A binder for this site on DNA polymerase V from Prosthecochloris sp. ZM faced a mixed chemical problem. The surface combined a leucine-rich helix with strands and loops where hydrophobic side chains lay beside charged ones, and covering the greasy patches risked stripping water from those charges.

Target sequence: MSIQNIPSQSEAAEREEKAGKLLAEAIQLLSQQNRITPTEASIAKGETCQTFDIIEVPLYIHTVAAGLPADSTGNVEESFDLPRHMVCHPSDTYAVRACGDSMIGAGIEEDDILIVDKALEPQSNNIVIASINGEQTVKRLIVQEESIYLAPENHKYPITEITEEMDFRTLGVVTWVIRRTG

Starting design, a 72-residue minibinder with three helices: SALLKAGYTQREAIRLLNIKGDIRYYRNVERNLPYVIADPEERELVRRHIRRIIRGYQAEAARIREAYRARQ

Predicted structure:
């Protein structure tokens, strides 16, 4: 007779799923309370980064887009039903709205929508969303000689060398810039 | 970067920096759980989940360092 009550594999799997859902909810609440780095990317206007809207990109490539641009209710936009070939990693892809002009030399202007892929390994010359010491920014990642930099695409702004004292993370690689011109 | 000066590849150095940042992020989430999870049993469930995530990052970092040492 066993004297131990060991959870079944089904019960252990259910606890792990519950833990993951609770963690995701906790992160959202902590970010809303400004107790952790927010999931919103902040975009520098010059040296200072204002907040910008993060738009989750749903994967609807196999269905007709939800019709947001043509929605007769007047609910017209910012939901991006992107073609499947633009979204390589649907569960790791999100959108953010650019703010400021530090990347204008790369063709990124204020209010552009940036499609960001968190599953891509960042490499030199990628444009990334990064967090440095709790502030989020959009910059070009440059590895040159023995140094790592975050570089603006605007000569008005300084290059930042990434050092080990900094709290540095990449939050994904920018893969597309979408601009509404009309 | 000390990692590049030591002879890590660009990919390894960027990844190790990111791993460090990701571990710090999850430790901060763990520290702040009481602000958003009142139930002690649920907090402990999430804390164990976070620590599993962190150990995954630590194992990846260890594999990168081991591969580096093997090349020396």
């Amino acid at each position: 007779m066993s004297i131990q009550n060991i959870p079944s594999q089904s019960e252990a799997a259910e606890r792990e799923e519950k833990a993951g859902k609770l963690l995701a909810e906790a992160i959202q609440l902590l970010s809303q309370q400004n107790r952790i780095t927010p999931t919103e990317a902040s975009i520098a206007k010059g040296e200072t980064c204002q907040t910008f809207d993060i738009i989750e990109v749903p994967l609807y490539i196999h269905t007709v887009a939800a019709g947001l641009p043509a929605d007769s209710t007047g609910n017209v936009e910012e939901s991006f039903d992107l073609p499947r070939h633009m979204v390589c990693h649907p569960s790791d892809t999100y959108a953010v709205r650019a703010c400021g002009d530090s990347m204008i030399g790369a063709g990124i202007e204020e209010d552009d929508i940036l499609i960001v892929d968190k599953a891509l390994e960042p490499q030199s010359n990628n444009i990334v969303i990064a967090s440095i010491n709790g502030e989020q920014t959009v910059k070009r990642l440059i590895v040159q000689e023995e140094s790592i930099y975050l570089a603006p695409e605007n000569h008005k702004y300084p290059i930042t060398e990434i050092t080990e004292e900094m709290d540095f993370r990449t939050l994904g690689v920018v893969t597309w810039v979408i601009r509404r011109t009309g | 970067s000390a990692l590049l000066k030591a002879g890590y590849t660009q990919r390894e150095a960027i990844r190790l920096l990111n791993i460090k940042g990701d571990i710090r992020y999850y430790r901060n989430v763990e520290r702040n759980l009481p602000y958003v999870i009142a139930d002690p049993e649920e907090r402990e469930l999430v804390r164990r989940h976070i620590r599993r995530i962190i150990r995954g990052y630590q194992a990846e970092a260890a594999r990168i360092r081991e591969a580096y040492r093997a090349r020396q």

All structures and changes in binding described here were computed, and none was checked by experiment. Each mutant was made from, and compared with, the running best, initially the starting design.

## Mutant 1: position 52

The first mutation put lysine in place of Arg52, which formed a salt bridge from the binder's third helix to the target's Glu16. The change was predicted to hurt binding. Lysine kept the bridge, and binder Tyr25 gained contact with target Thr39, so the contacts did not explain the loss. Arginine's broader charged group may have suited the carboxylate better, and it was retained.

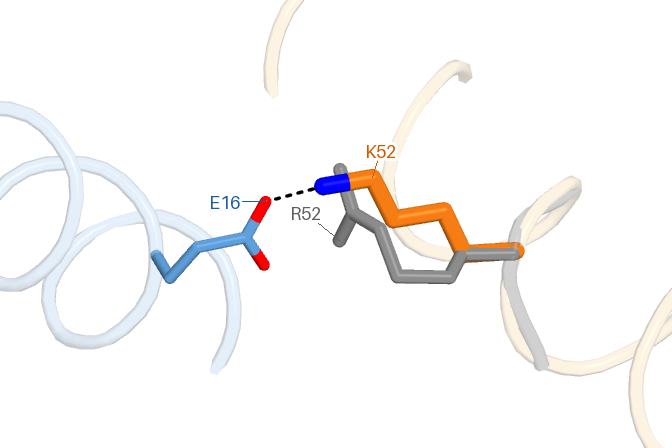
Lysine in place of binder Arg52 beside target Glu16, with the old side chain gray, the new one orange and the target's residues blue. Here and below, any dashes link polar atoms that lie close in one sampled model; the text goes by what most predictions agree on, which may be fewer bonds.

## Mutant 2: position 49

Next came arginine in place of His49, a third-helix residue that hydrogen-bonded to target Glu16 and lay against Ala19, Gly20 and Leu23. What this produced in the model was essentially unaltered binding. Arginine kept the packing, formed a salt bridge with Glu16 and hydrogen-bonded to its backbone. The cost of ordering a long side chain may have offset those gains, and histidine stayed.

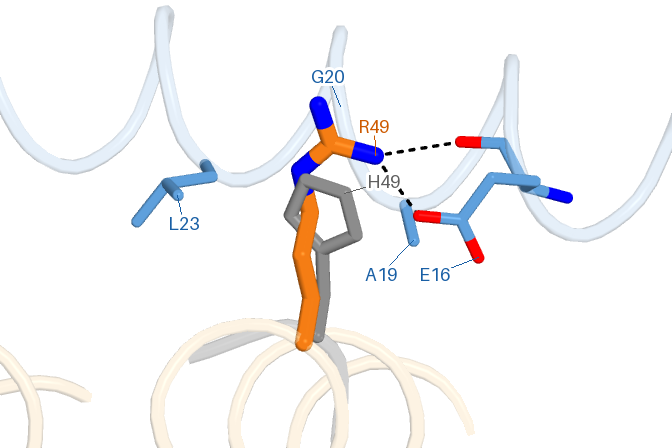
Arginine in place of binder His49, with target Glu16, Ala19, Gly20 and Leu23.

## Mutant 3: position 22

On the binder's second helix, glutamate in place of Asp22 lengthened the acid paired with target Arg169. This mutant was predicted to be on par with the running best and was set aside. The salt bridge persisted, suggesting that the pairing tolerated either length.

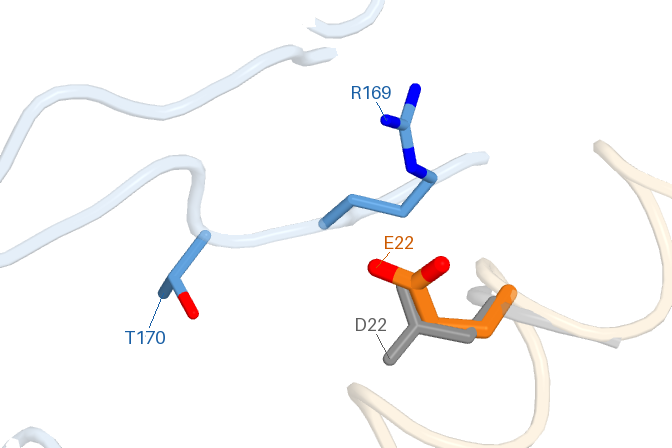
Glutamate in place of binder Asp22, with target Arg169 and Thr170.

## Mutant 4: position 18

Glutamine in place of Asn18 extended a second-helix amide that rested on target Thr170 and hydrogen-bonded to its side chain and backbone. Relative to the running best, the mutant was expected to bind about the same. Of these contacts only the side-chain bond survived. Binder Leu17 also lost target Phe168, while binder Ile14 gained target Leu141, perhaps in compensation. Glutamine was not kept.

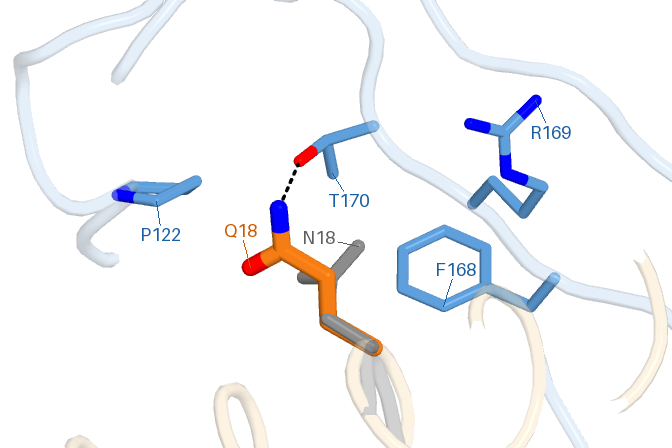
Glutamine in place of binder Asn18, with target Pro122, Phe168, Arg169 and Thr170.

## Mutant 5: position 17

Arginine in place of Leu17 introduced a charge where the second helix leaned on target Phe168. With this mutation, binding was expected to stay level with the running best. Arginine still touched Phe168 and added hydrogen bonds to the target backbone at Thr163 and Met166. Packing shifted elsewhere, with binder Ser1 and Leu4 leaving target Ile148, so gains and losses may have cancelled. Leucine remained.

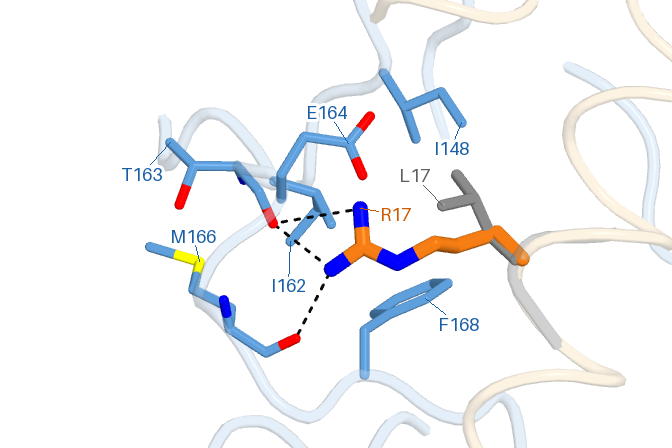
Arginine in place of binder Leu17, with target Ile148, Thr163, Met166 and Phe168.

## Mutant 6: position 18

Serine in place of Asn18 shortened the binder side chain that hydrogen-bonded to target Thr170. Put simply, the binder was predicted to stick more tightly, and it became the running best. Serine bonded to both the backbone and side chain of Thr170 and settled against target Arg169, while binder Ile14 shifted from target Val143 to Leu141. Since the longer glutamine had brought no benefit, a compact hydroxyl plausibly met this strand with less strain than either amide.

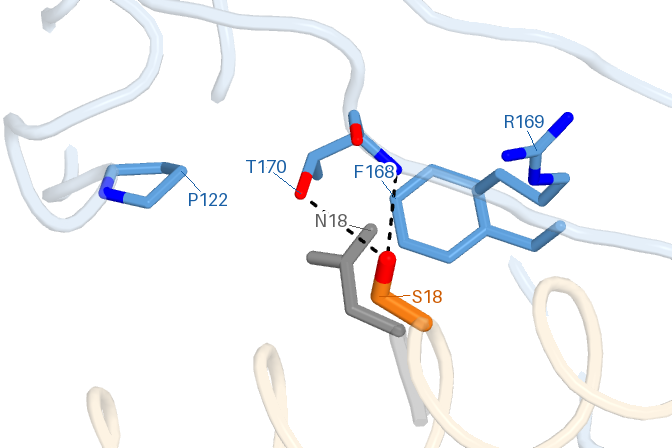
Serine in place of binder Asn18, with target Pro122, Phe168, Arg169 and Thr170.

## Mutant 7: positions 24 and 35

The second helix received lysine in place of Arg24 and glutamate in place of Tyr35. Arg24 had lain against target Asp167 in a salt bridge, and Tyr35 had touched the target's Arg35. The combined change was predicted to be neutral for binding and was dropped. Lysine kept the bridge without the packing, while glutamate kept its packing and added a bridge to Arg35. The effects may have cancelled, or both may have been small.

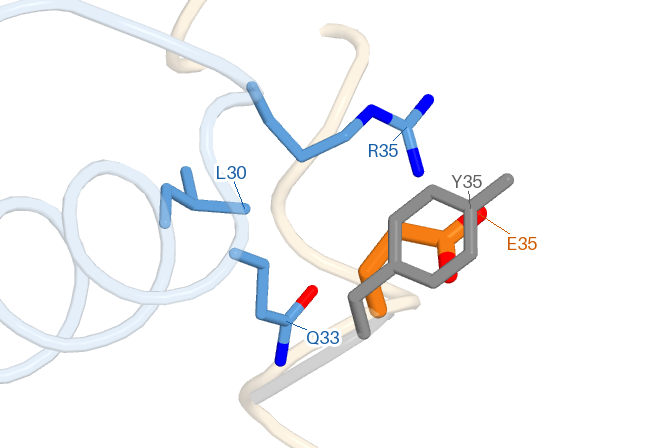
Glutamate in place of binder Tyr35, with target Leu30, Gln33 and Arg35.

## Mutant 8: position 49

Arginine in place of His49 returned, now in the binder carrying Ser18. Histidine had hydrogen-bonded to target Glu16 and touched it along with Ala19, Gly20 and Leu23. What the mutation produced was little change in computed binding, so it was not adopted. Arginine again paired with Glu16, and binder Glu42 gained a salt bridge to target Lys18. Such pairs may have added little because water competes well for surface charges.

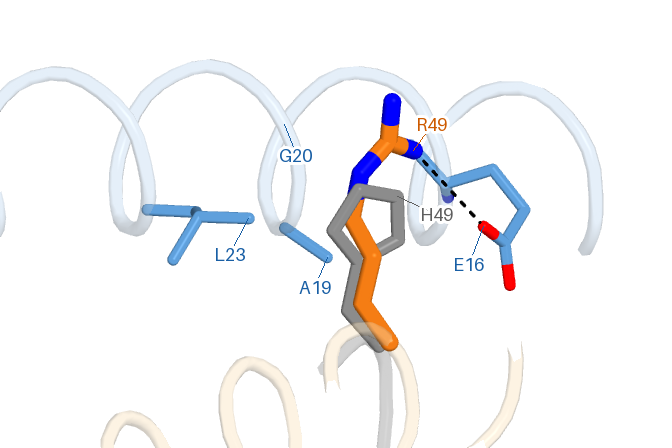
Arginine in place of binder His49, beside target Glu16, Ala19, Gly20 and Leu23.

## Mutant 9: position 4

Isoleucine in place of Leu4 moved the branch point of a first-helix side chain lying across target Glu146, Ser147 and Ile148. The prediction was a binder likely on par with the running best. Isoleucine lost Ser147, and binder Ile14 lost target Pro122, suggesting that those contacts were dispensable. Leucine was kept.

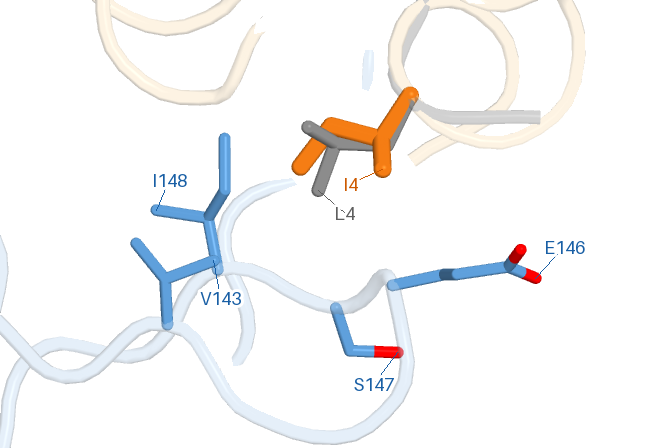
Isoleucine in place of binder Leu4, with target Val143, Glu146, Ser147 and Ile148.

## Mutant 10: positions 26 and 37

This mutant combined valine in place of Tyr26, on the second helix, with leucine in place of Ile37, in the following loop. Tyr26 had only grazed target Leu23, Ile27 and Ser42, while Ile37 had rested on target Ala26. Relative to the running best, modelled binding was about the same. Valine found no lasting partner, leucine just brushed target Leu22, and binder Tyr25 lost target Ile36. Both mutated positions seemed peripheral, and neither mutation was carried forward.

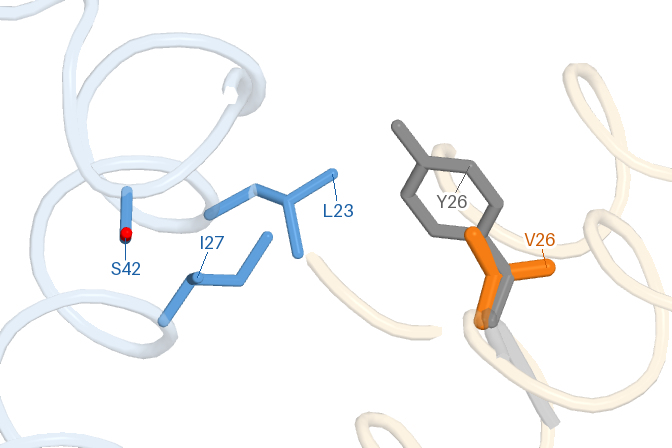
Valine in place of binder Tyr26, with target Leu23, Ile27 and Ser42.

## Mutant 11: positions 46 and 49

The third helix received tyrosine in place of Val46 and arginine in place of His49. Valine had touched target Leu22 and Leu23, and histidine had contacted target Glu16, Ala19, Gly20 and Leu23. With both mutations, binding was expected to increase, and this became the running best.

Neither new residue held a consistent target contact in this model, and packing against target Ile36 and Leu22 was lost elsewhere, so the contacts did not explain the gain. Arginine alone had been neutral in the same background. That implicated tyrosine, although whether it needed the arginine was untested.

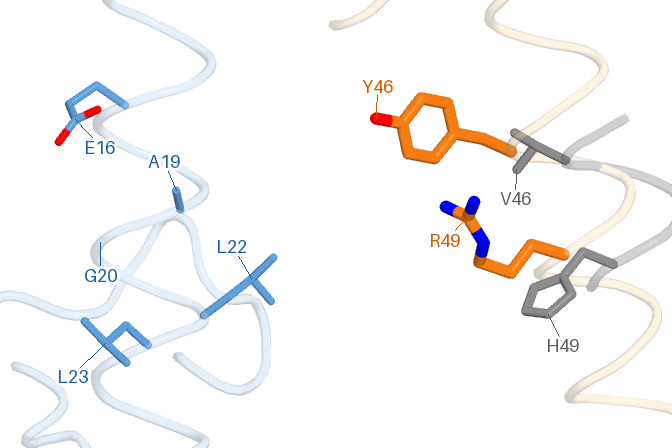
Tyrosine in place of binder Val46 and arginine in place of binder His49, with target Glu16, Ala19, Gly20, Leu22 and Leu23.

## Mutant 12: position 25

Tryptophan in place of Tyr25 enlarged a second-helix ring that lay against target Arg169. In short, the binder was predicted to stick less tightly, and tyrosine stayed. Tryptophan still touched Arg169, leaving no obvious cause in the contacts. Its bulkier ring may have fitted less comfortably.

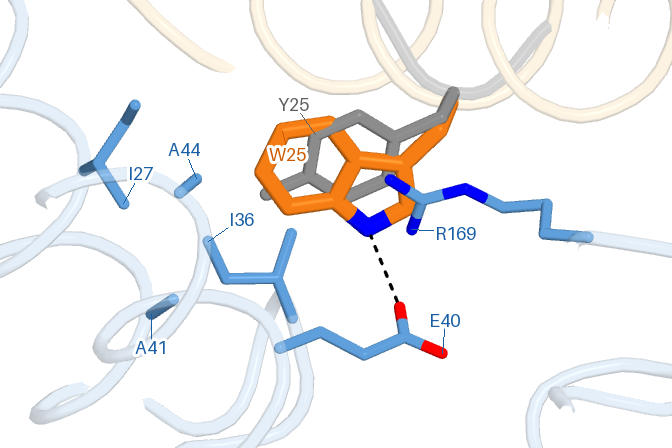
Tryptophan in place of binder Tyr25, with target Ile27, Ile36, Glu40 and Arg169, and the old binder laid onto the new pose.

## Mutant 13: position 14

Arginine in place of Ile14 altered a second-helix residue that nestled against target Leu141 and Val143. The change was predicted to hurt binding severely and was discarded. The mutant could not be placed reliably on the target, so its contacts were unknown. A likely cause was the cost of forcing a long, charged side chain into a hydrophobic patch.

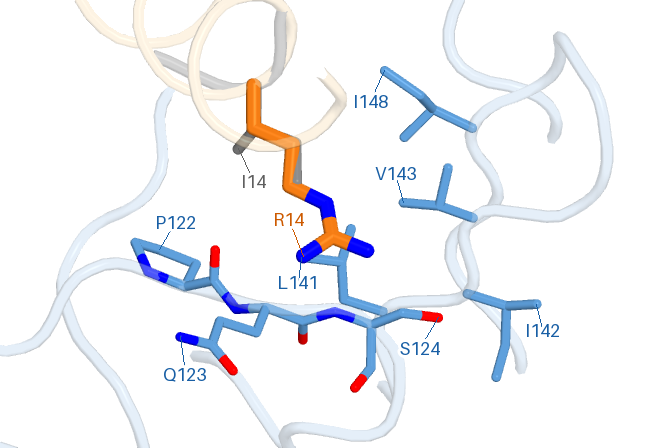
Arginine in place of binder Ile14, laid onto the earlier design's pose, with target Pro122, Leu141, Val143 and Ile148.

## Mutant 14: positions 25 and 32

Here the second helix carried tryptophan in place of Tyr25 and aspartate in place of Asn32. Tyrosine had touched target Arg169, while asparagine had no stable partner. What the pair produced was weaker predicted binding, and neither was kept. Yet tryptophan reached target Ile36, Glu40, Ala44 and Arg169, hydrogen-bonding to Glu40, and aspartate formed a salt bridge with target Arg35. These richer contacts did not explain the result. Tryptophan alone had been unfavorable and was the likelier cause, leaving aspartate's own effect unresolved.

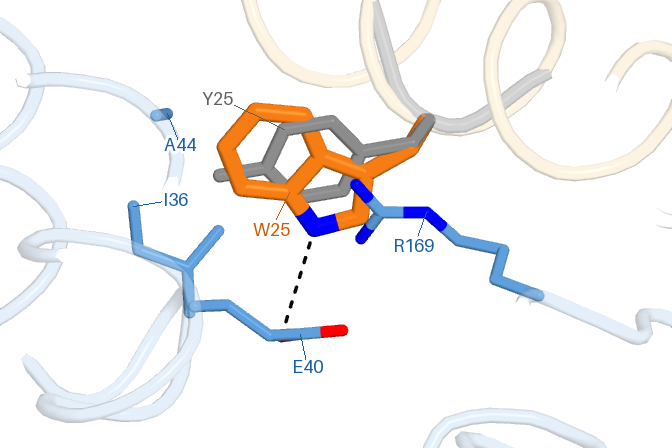
Tryptophan in place of binder Tyr25, with target Ile36, Glu40, Ala44 and Arg169, and the old binder laid onto the new pose.

## Mutant 15: position 10

Alanine in place of Gln10 trimmed a polar second-helix side chain that touched target Val143. The prediction was a likely better binder, which became the running best. Alanine kept that contact and added none, so the reason was not evident. Perhaps a methyl group covered the valine without drawing a flexible amide out of water, or alanine steadied the helix.

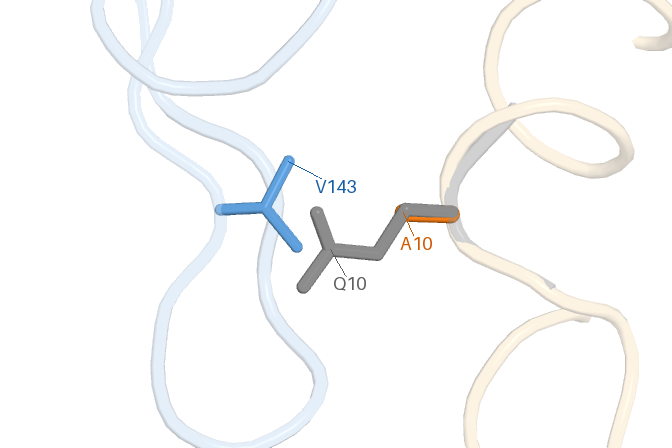
Alanine in place of binder Gln10, with target Val143 and the old binder laid onto the new pose.

## Mutant 16: position 25

Tryptophan in place of Tyr25 was tried in the binder carrying Ala10, where tyrosine touched target Ile36 and Arg169. Relative to the running best, it was predicted to bind worse and was not kept. Tryptophan retained only Arg169. Binder Val29 lost target Ile27, and binder Val36 and Ile37 lost target Ala26. Contacts differed among the tryptophan mutants, but their shared decline suggested that the larger ring fitted poorly.

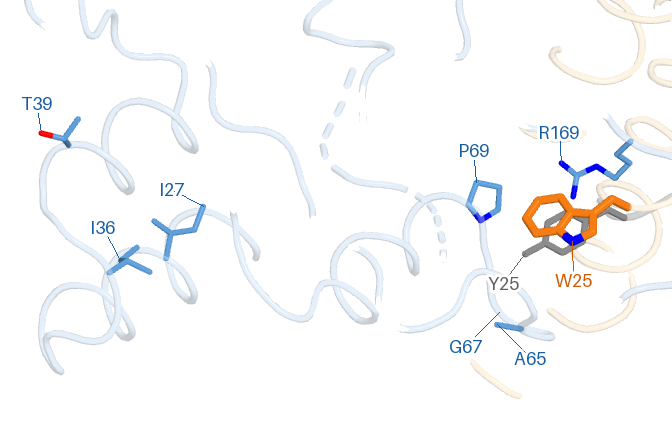
Tryptophan in place of binder Tyr25, with target Ile27, Ile36, Thr39 and Arg169.

## What the predictions favored

The best design overall carried alanine in place of Gln10, serine in place of Asn18, tyrosine in place of Val46 and arginine in place of His49.

Final sequence: SALLKAGYTAREAIRLLSIKGDIRYYRNVERNLPYVIADPEERELYRRRIRRIIRGYQAEAARIREAYRARQ

It was predicted to bind far better than the start, with a confidently modelled interface. In this complex, binder Tyr46 covered target Leu22, Leu23 and Ala26 and hydrogen-bonded to the Leu22 backbone, while binder Arg49 paired with target Glu16, a possible basis for their joint benefit.

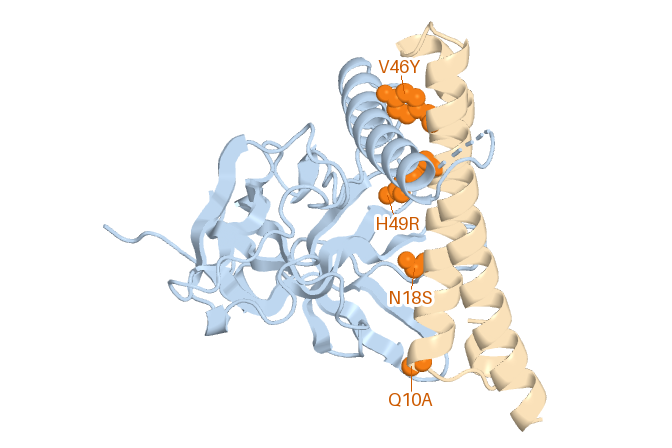
The final complex, with the target pale blue, the binder pale orange and side chains that differ from the start as orange spheres.

Against the target's strands, the predictions favored nonpolar or compact binder residues: alanine at 10 on Val143, isoleucine at 14 by Leu141, and serine at 18 bonding to Thr170. Binder position 22 accepted either acid opposite target Arg169, and position 24 presented a positive charge to target Asp167. Along the target's helix, the favored binder offered hydrophobic packing from Val29, Val36 and Ile50, together with tyrosine at 46 and arginines at 49 and 52 facing target Glu16.

The binder substitutions to avoid were arginine at 14 above all, then tryptophan at 25 and lysine at 52. Extra salt bridges alone brought no predicted gain, and this target appeared to reward side chains whose size and polarity matched the patch beneath them.